Design review of a minibinder against universal stress protein

The target is a universal stress protein with this sequence: MYEDILVPTDGSRGTMQAIEHALELAGANSTVHVLSVVDQRIYLAAGGDQQDAVIQSLRDDAIDAVEKCADECEGACDTTTAIREGVPHRVILEYADEHDIDVVVMGTHGRTGRDKLASLGSVTERVVENAHRPVLVVHIDE

The starting binder is: MEILFSYKGVTVTAYEKNGKLIINIRVKTGDKVYTYELVFDRNEDQGKQAIKLMAAIMKIVQKLL

Co-folded model of the target and the binder:
Amino acid sequence: MYEDILVPTDGSRGTMQAIEHALELAGANSTVHVLSVVDQRIYLAAGGDQQDAVIQSLRDDAIDAVEKCADECEGACDTTTAIREGVPHRVILEYADEHDIDVVVMGTHGRTGRDKLASLGSVTERVVENAHRPVLVVHIDE
Amino acid sequence: MEILFSYKGVTVTAYEKNGKLIINIRVKTGDKVYTYELVFDRNEDQGKQAIKLMAAIMKIVQKLL
């Protein structure tokens, strides 16, 4: 039984599987924290006059991701959502400290090769390496 | 790396990497493979956390089998 469970989310299938497992860890007094991070490195890399459009697109994606996860949690446990901007693993670790998170539950981008585009040195690996709290990593191969 | 348990498609291993205790639970059932990595700092307080999280994950694994 965990009181505060953090699920960083990017809207991916792995994130939804992490949410499902977070709900299995949750009890009556648990809160699931759904956190999406707008990766500042992505929009800072965008060229010239396209940066504002990229920023808005990333924010819209983050909103969609937290809403999708919160809908999945509805009726099962208390849920709080947050959207932050920054370097993802640093934001995740800072959030965990701020909220005294008991366990971080993360998915990972697949060993299947289905996510060919954005395997950016795994946020999950950075969190695992630097967390002072238990981390559960969930990966499902089909 | 040590195999702690292997039975009917469930393999539990433990190892250390970069000062972390990692417990890997791999479940092969049907055409799916579920992999859970439980990661803890290597200290006495994390031993109790490891037992607690392992117990929770094994309950989930029973539902998959």
């Amino acid at each position: 039984m965990y009181e505060d469970i953090l699920v960083p989310t990017d809207g991916s299938r792995g994130t939804m599987q992490a949410i499902e497992h977070a709900l299995e860890l949750a009890g009556a007094n648990s809160t699931v924290h759904v956190l999406s991070v707008v990766d500042q490195r992505i929009y800072l890399a965008a060229g010239g006059d396209q940066q504002d459009a990229v920023i808005q697109s990333l924010r819209d994606d983050a909103i969609d991701a937290v809403e999708k996860c919160a809908d999945e949690c509805e009726g099962a446990c208390d849920t709080t959502t947050a959207i932050r901007e920054g370097v993802p693993h640093r934001v995740i670790l800072e959030y965990a400290d701020e909220h005294d998170i008991d366990v971080v539950v993360m998915g990972t981008h697949g060993r299947t090769g289905r996510d060919k585009l954005a395997s950016l040195g795994s946020v999950t690996e950075r969190v695992v390496e630097n967390a002072h709290r238990p981390v559960l990593v969930v990966h499902i191969d089909e | 790396m040590e195999i702690l348990f292997s039975y009917k498609g469930v393999t539990v291993t433990a190892y250390e990497k970069n000062g972390k205790l990692i417990i890997n639970i791999r479940v092969k059932t049907g055409d799916k493979v579920y992999t859970y990595e439980l990661v803890f700092d290597r200290n006495e307080d994390q031993g109790k956390q490891a037992i607690k999280l392992m117990a929770a994950i094994m309950k989930i694994v029973q539902k998959l089998l």

Nothing here is measured; every structure and every outcome is a computed prediction.

Adding V33L, L38Y and L53T to the starting binder should make binding weaker. On the binder's fourth strand, L33 keeps the backbone hydrogen bond to target D141, and Y38 reaches target P134 as well as L136. On its helix, T53 gains a hydrogen bond to target Y2 but gives up the leucine's packing against target L25, while K52 loses target M1. The lost packing may outweigh the gains.

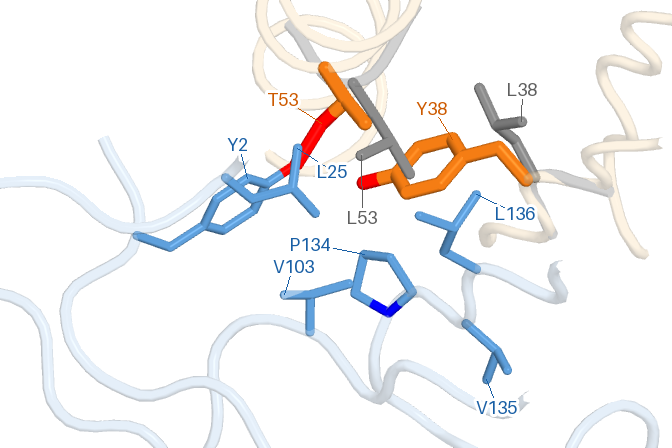
L53T and L38Y near target Y2, L25, P134 and L136, with old side chains gray, new ones orange and target residues blue. Throughout, dashed lines are the polar contacts of just the one model drawn; the description keeps to bonds found in a majority of the models.

From what the model says, T35V, L38K and I60V likely diminish binding greatly. The mutant has no reliable pose, so its contacts are unknown. One suspect is the charged lysine, replacing a leucine that lies against nonpolar target L136.

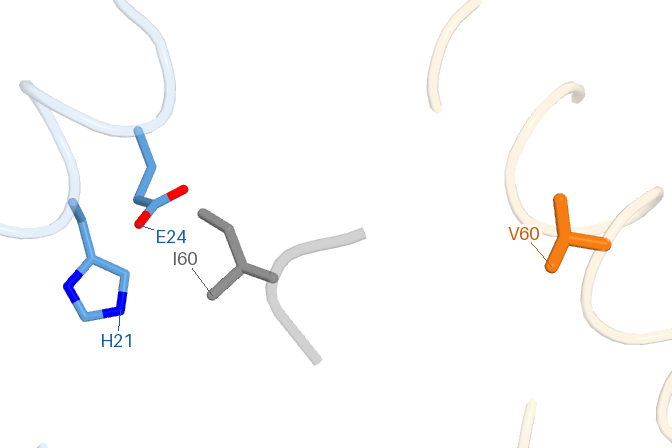
I60V, overlaid on the earlier pose, beside target H21 and E24.

D31Y, V33W and I60L are expected to weaken binding sharply. The binder's loop position 31 still grazes target D141 and E142, W33 keeps its backbone bond, and L60 covers target H21 and E24 as isoleucine does. The contacts do not explain the drop.

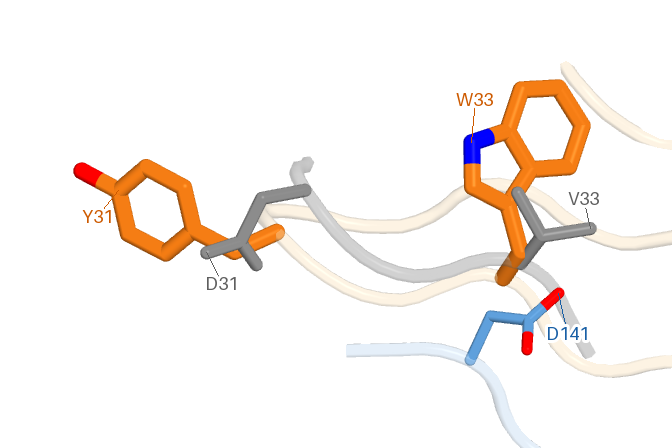
V33W and D31Y near target D141.

The V33A, Q49V and K52R mutant is predicted to bind far less tightly than the running best, and cannot be placed with confidence. In the starting helix, Q49 rests on target P134 and K52 holds target M1 and Y2. Disturbing these may matter, as may alanine's lower preference for a strand.

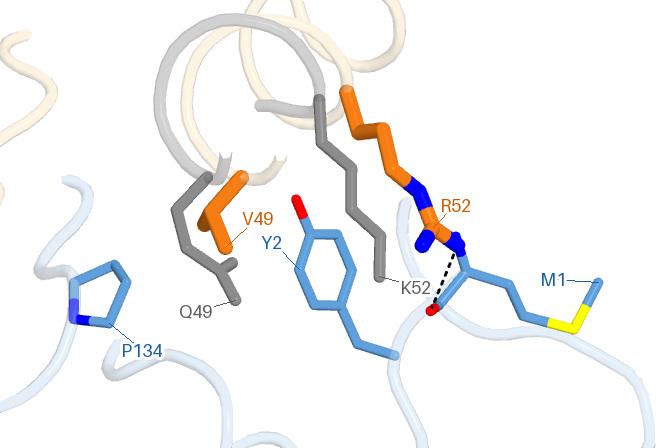
K52R and Q49V near target M1, Y2 and P134.

With E37A, F40G and D41H, predicted affinity falls steeply, and no dependable pose emerges. The swaps remove the binder ring that meets target P134 and the aspartate that hydrogen-bonds to target H132. Glycine may also loosen the end of the pairing strand.

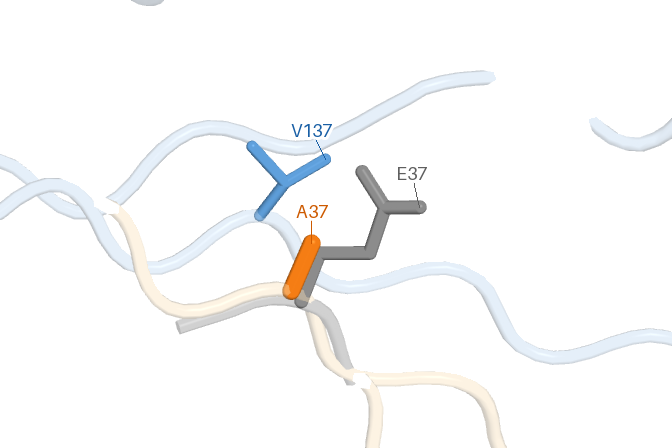
E37A opposite target V137.

Compared with the running best, D31E, V39A and L53E produce much looser modelled binding, with no settled pose. Binder V39 normally contacts target V128, and L53 sits against target Y2 and L25. Shrinking one and charging the other plausibly spoils both nonpolar patches.

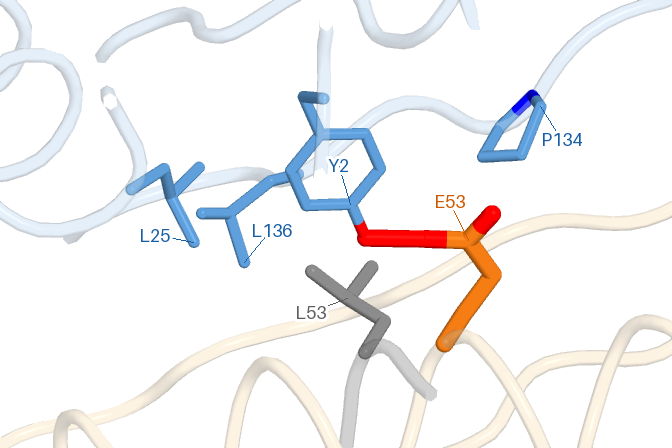
L53E among target Y2, L25, P134 and L136.

Adding D31F, E37D and F40Q should make binding much weaker. The new placement is uncertain. Binder E37 pairs through its backbone with target V137, and aspartate is a poorer strand former; glutamine may also be a poor substitute for the ring against target P134.

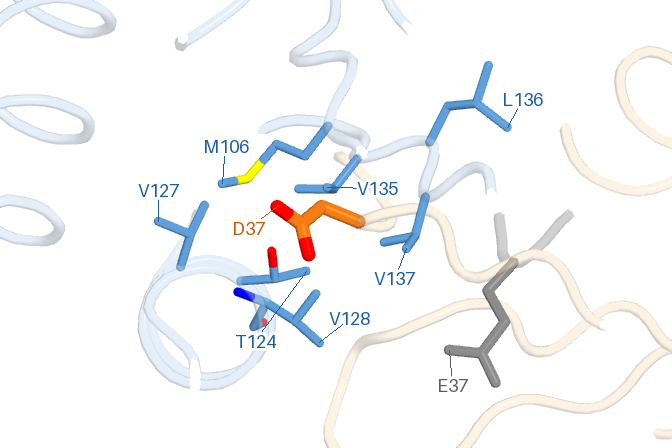
E37D, overlaid on the earlier pose, near target V128, V135, L136 and V137.

By the model's account, F40T, L53E and I60V likely cut binding severely, leaving no trustworthy pose. All three reduce the binder's nonpolar surface, at target P134, at Y2 and L25, and at H21 and E24 respectively. Both mutants containing L53E fare badly, though neither isolates it.

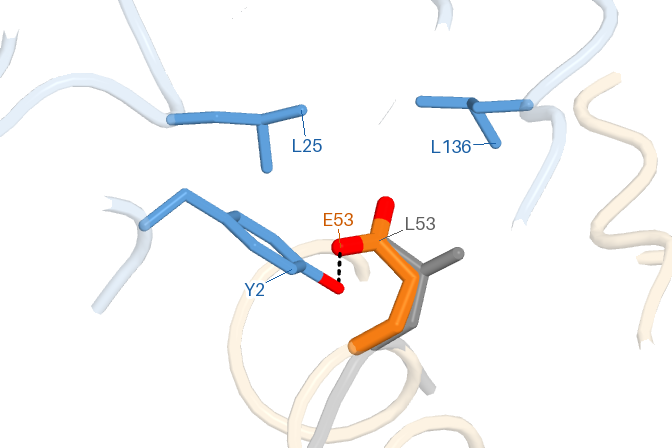
L53E near target Y2, L25 and L136.

K32E, F40V and D41I are expected to weaken binding greatly. Reversing the charge at binder position 32 removes the salt bridge to target E142, and V40 no longer reaches target P134. I41 trades a hydrogen bond to target H132 for packing on H132 and R133, apparently too little to compensate.

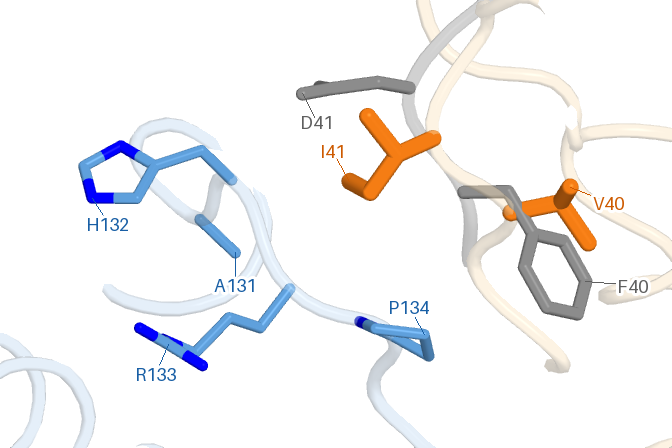
D41I and F40V beside target A131 through P134.

The L38M, Q49R and I60F mutant is computed to bind far less tightly than the running best. Longer or bulkier side chains replace those facing target L136, P134, H21 and E24. Crowding is possible, but there is no reliable pose to confirm it.

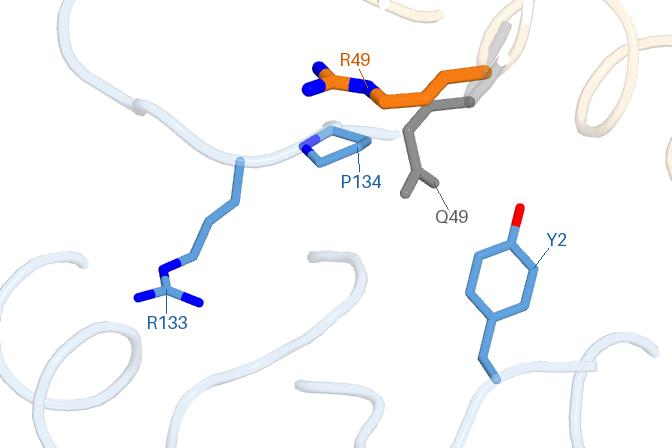
Q49R, overlaid on the earlier pose, near target Y2, R133 and P134.

Given E37K, L38F and I60V, affinity is predicted to drop a long way, and the binding arrangement is unresolved. The swaps reverse a charge opposite target V137, put a ring at target L136 and trim the contact with target H21 and E24. Any could contribute.

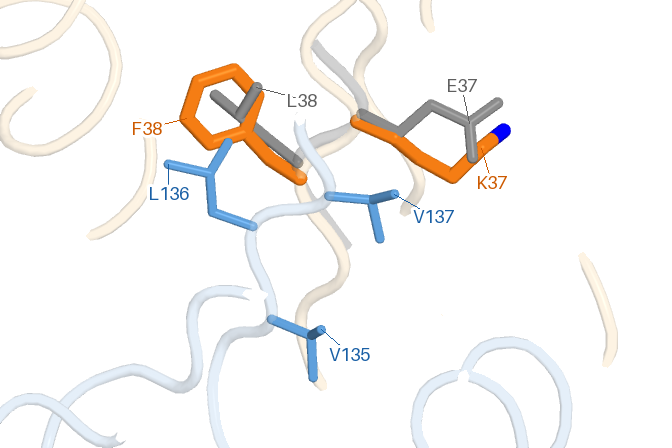
E37K and L38F along target V135, L136 and V137.

Against the running best, K20N, V33R and I60N give far looser predicted binding and no convincing pose. On the binder's third strand, K20 lies along target E129 and bonds to the backbone of A131, a reach asparagine probably lacks. N60 also makes a helix packing residue polar.

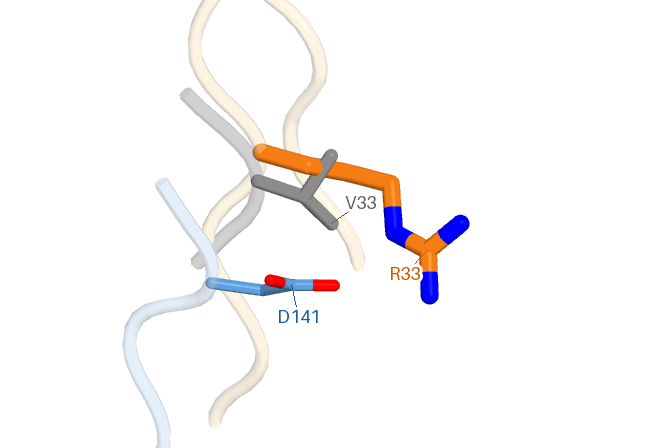
V33R opposite target D141.

Adding K32D, L38V and A56M should weaken binding considerably. In the binder helix, M56 packs against target Y2 and L25, where alanine only brushes L25. However, D32 loses the salt bridge to target E142 and V38 scarcely reaches target L136. As with K32E, an acid seems ill suited to the target's acidic tail.

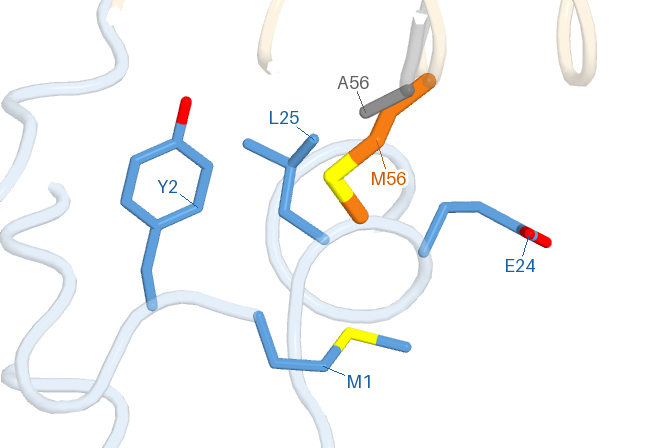
A56M near target M1, Y2, E24 and L25.

The model suggests that K20R, L38I and Q46M greatly diminish binding. Binder R20 bonds to the backbone of target V128, E129 and A131, and M46 settles against target H132 through P134. Yet I38 largely withdraws from target L136, F40 leaves target P134 and K52 releases target M1. These losses may count for more than the added loop contacts.

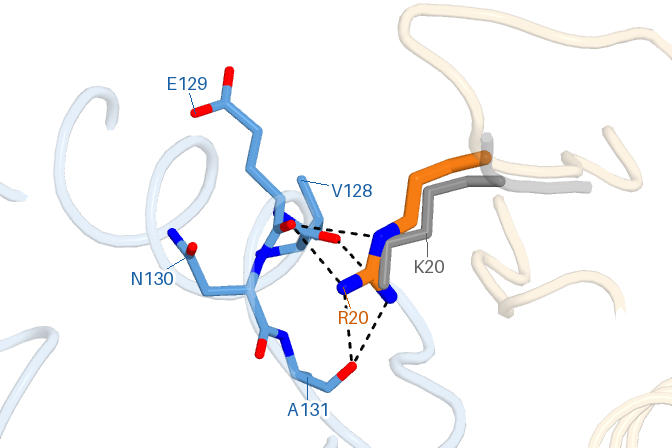
K20R beside target V128 through A131.

K20R, K32I and Q49K are expected to weaken binding markedly. The binder adopts a different pose, in which none of the three holds a steady target contact. Losing the salt bridge to target E142 may contribute to the shift.

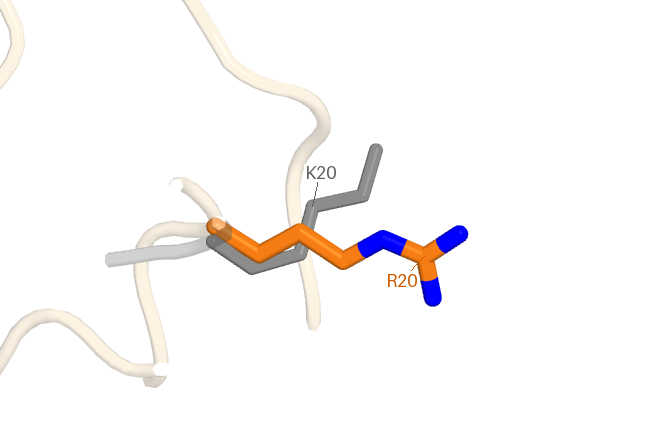
K20R, with the old binder overlaid on the new pose and no target residue close enough to draw.

The binder mutant carrying L21V, V33T and A56D is predicted to bind more tightly than the running best. D56 packs against target Y2 and hydrogen-bonds to it, replacing alanine's faint touch on target L25. T33, a good strand former, keeps the backbone bond to target D141, while position 21 has no steady contact before or after. Binder Q46 and L53 gain packing, though L38 loses target L136 and K52 its bond to target M1. The Y2 bond is a plausible cause, but is not isolated. All three swaps carry forward as the running best.

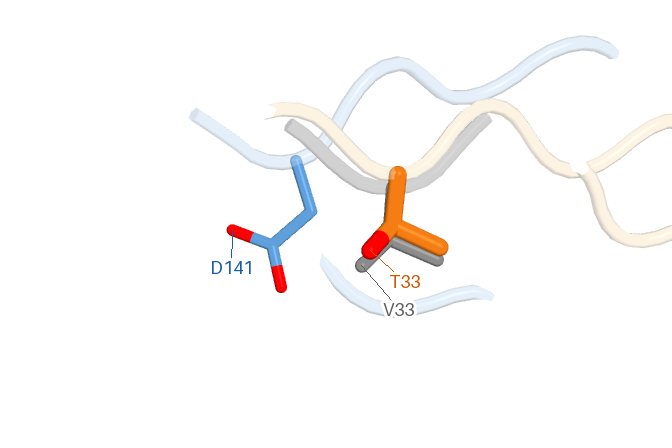
V33T opposite target D141.

With D31V, K32R and K52M added, predicted affinity decreases. Binder V31 stays peripheral, R32 preserves the salt bridge to target E142, and M52 still touches target M1. The swapped positions explain little, although binder L53 slips off target V103 and P134.

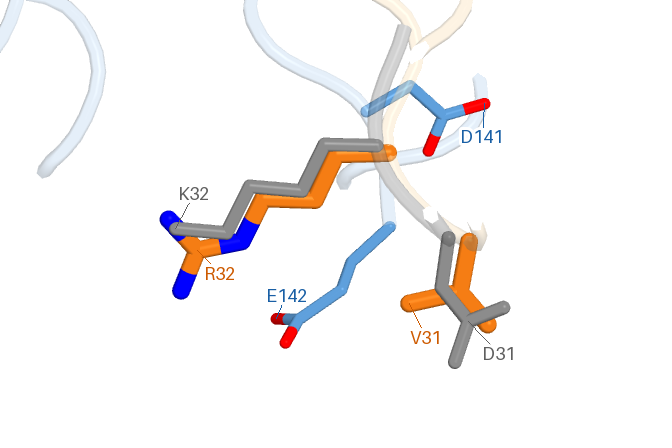
K32R and D31V near target D141 and E142.

Compared with the running best, Y7S, K20R and D41P produce tighter modelled binding. Binder R20 keeps the lysine's contacts and adds a hydrogen bond to the backbone of target E129 and packing on N130. P41 nestles against target H132, R133 and P134, whereas D41 by now only grazes that loop; proline may also stiffen the binder's own loop. Position 7 makes no steady contact. Binder L38 regains target L136, while Q46 loses its loop contacts. K20R also appears in two much poorer mutants, so its companions probably matter. All three swaps join the running best.

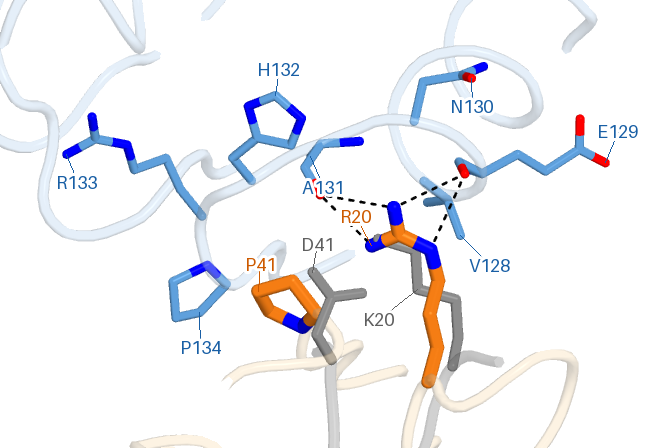
K20R and D41P along target V128 through P134.

Adding T13V, L38I and Q49K should leave binding about the same, so the running best stands. Binder K49 exchanges packing on target P134 for a salt bridge to D102, I38 retreats from target L136, and V13 stays off the interface. Binder A50 and L53 gain packing as F40 and K52 lose it, and the changes may simply cancel.

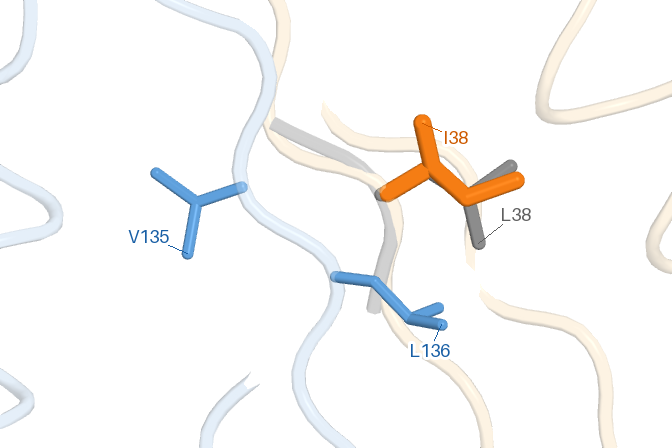
L38I beside target V135 and L136.

The best design overall carries Y7S, K20R, L21V, V33T, D41P and A56D. It has a confidently modelled interface and is predicted to bind far more tightly than the start. Its sequence is: MEILFSSKGVTVTAYEKNGRVIINIRVKTGDKTYTYELVFPRNEDQGKQAIKLMADIMKIVQKLL

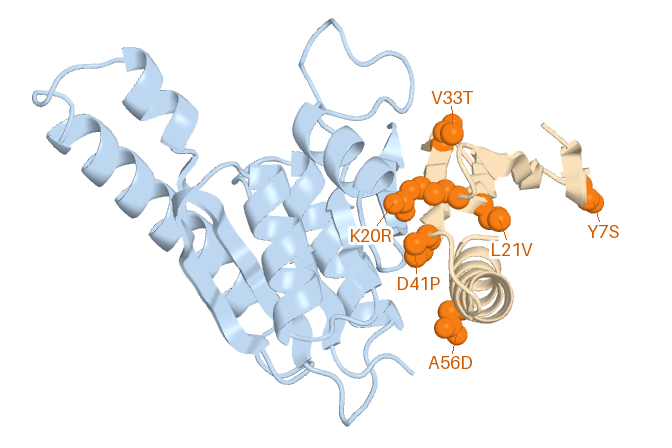
The final complex, with the target pale blue, the binder pale orange and side chains that differ from the start as orange spheres.

The predictions favor a binder strand whose positions 33, 35, 37 and 39 pair by backbone with target D141, H139, V137 and V135. Strand-forming residues suit this stretch, with nonpolar or aromatic side chains supplying the packing: binder Y34 on target I140, Y36 on target H21, L136 and V138, L38 on target L136, V39 on target V128 and F40 on target P134. At one end, they favor a positive charge at binder position 32 for target E142. At the other, they favor R20 together with P41 against the target's E129 to P134 segment.

On the binder helix, the favored arrangement keeps L53, I57 and I60 aliphatic, with K52 along target M1 and Y2, D56 hydrogen-bonding to target Y2 and K63 pairing with target E24. The predictions argue against acids at binder positions 32 or 53, removing the ring at 40, and replacing L38 or I60, none of which appears in an improved mutant. Because every swap comes with others, these preferences are inferences from combinations.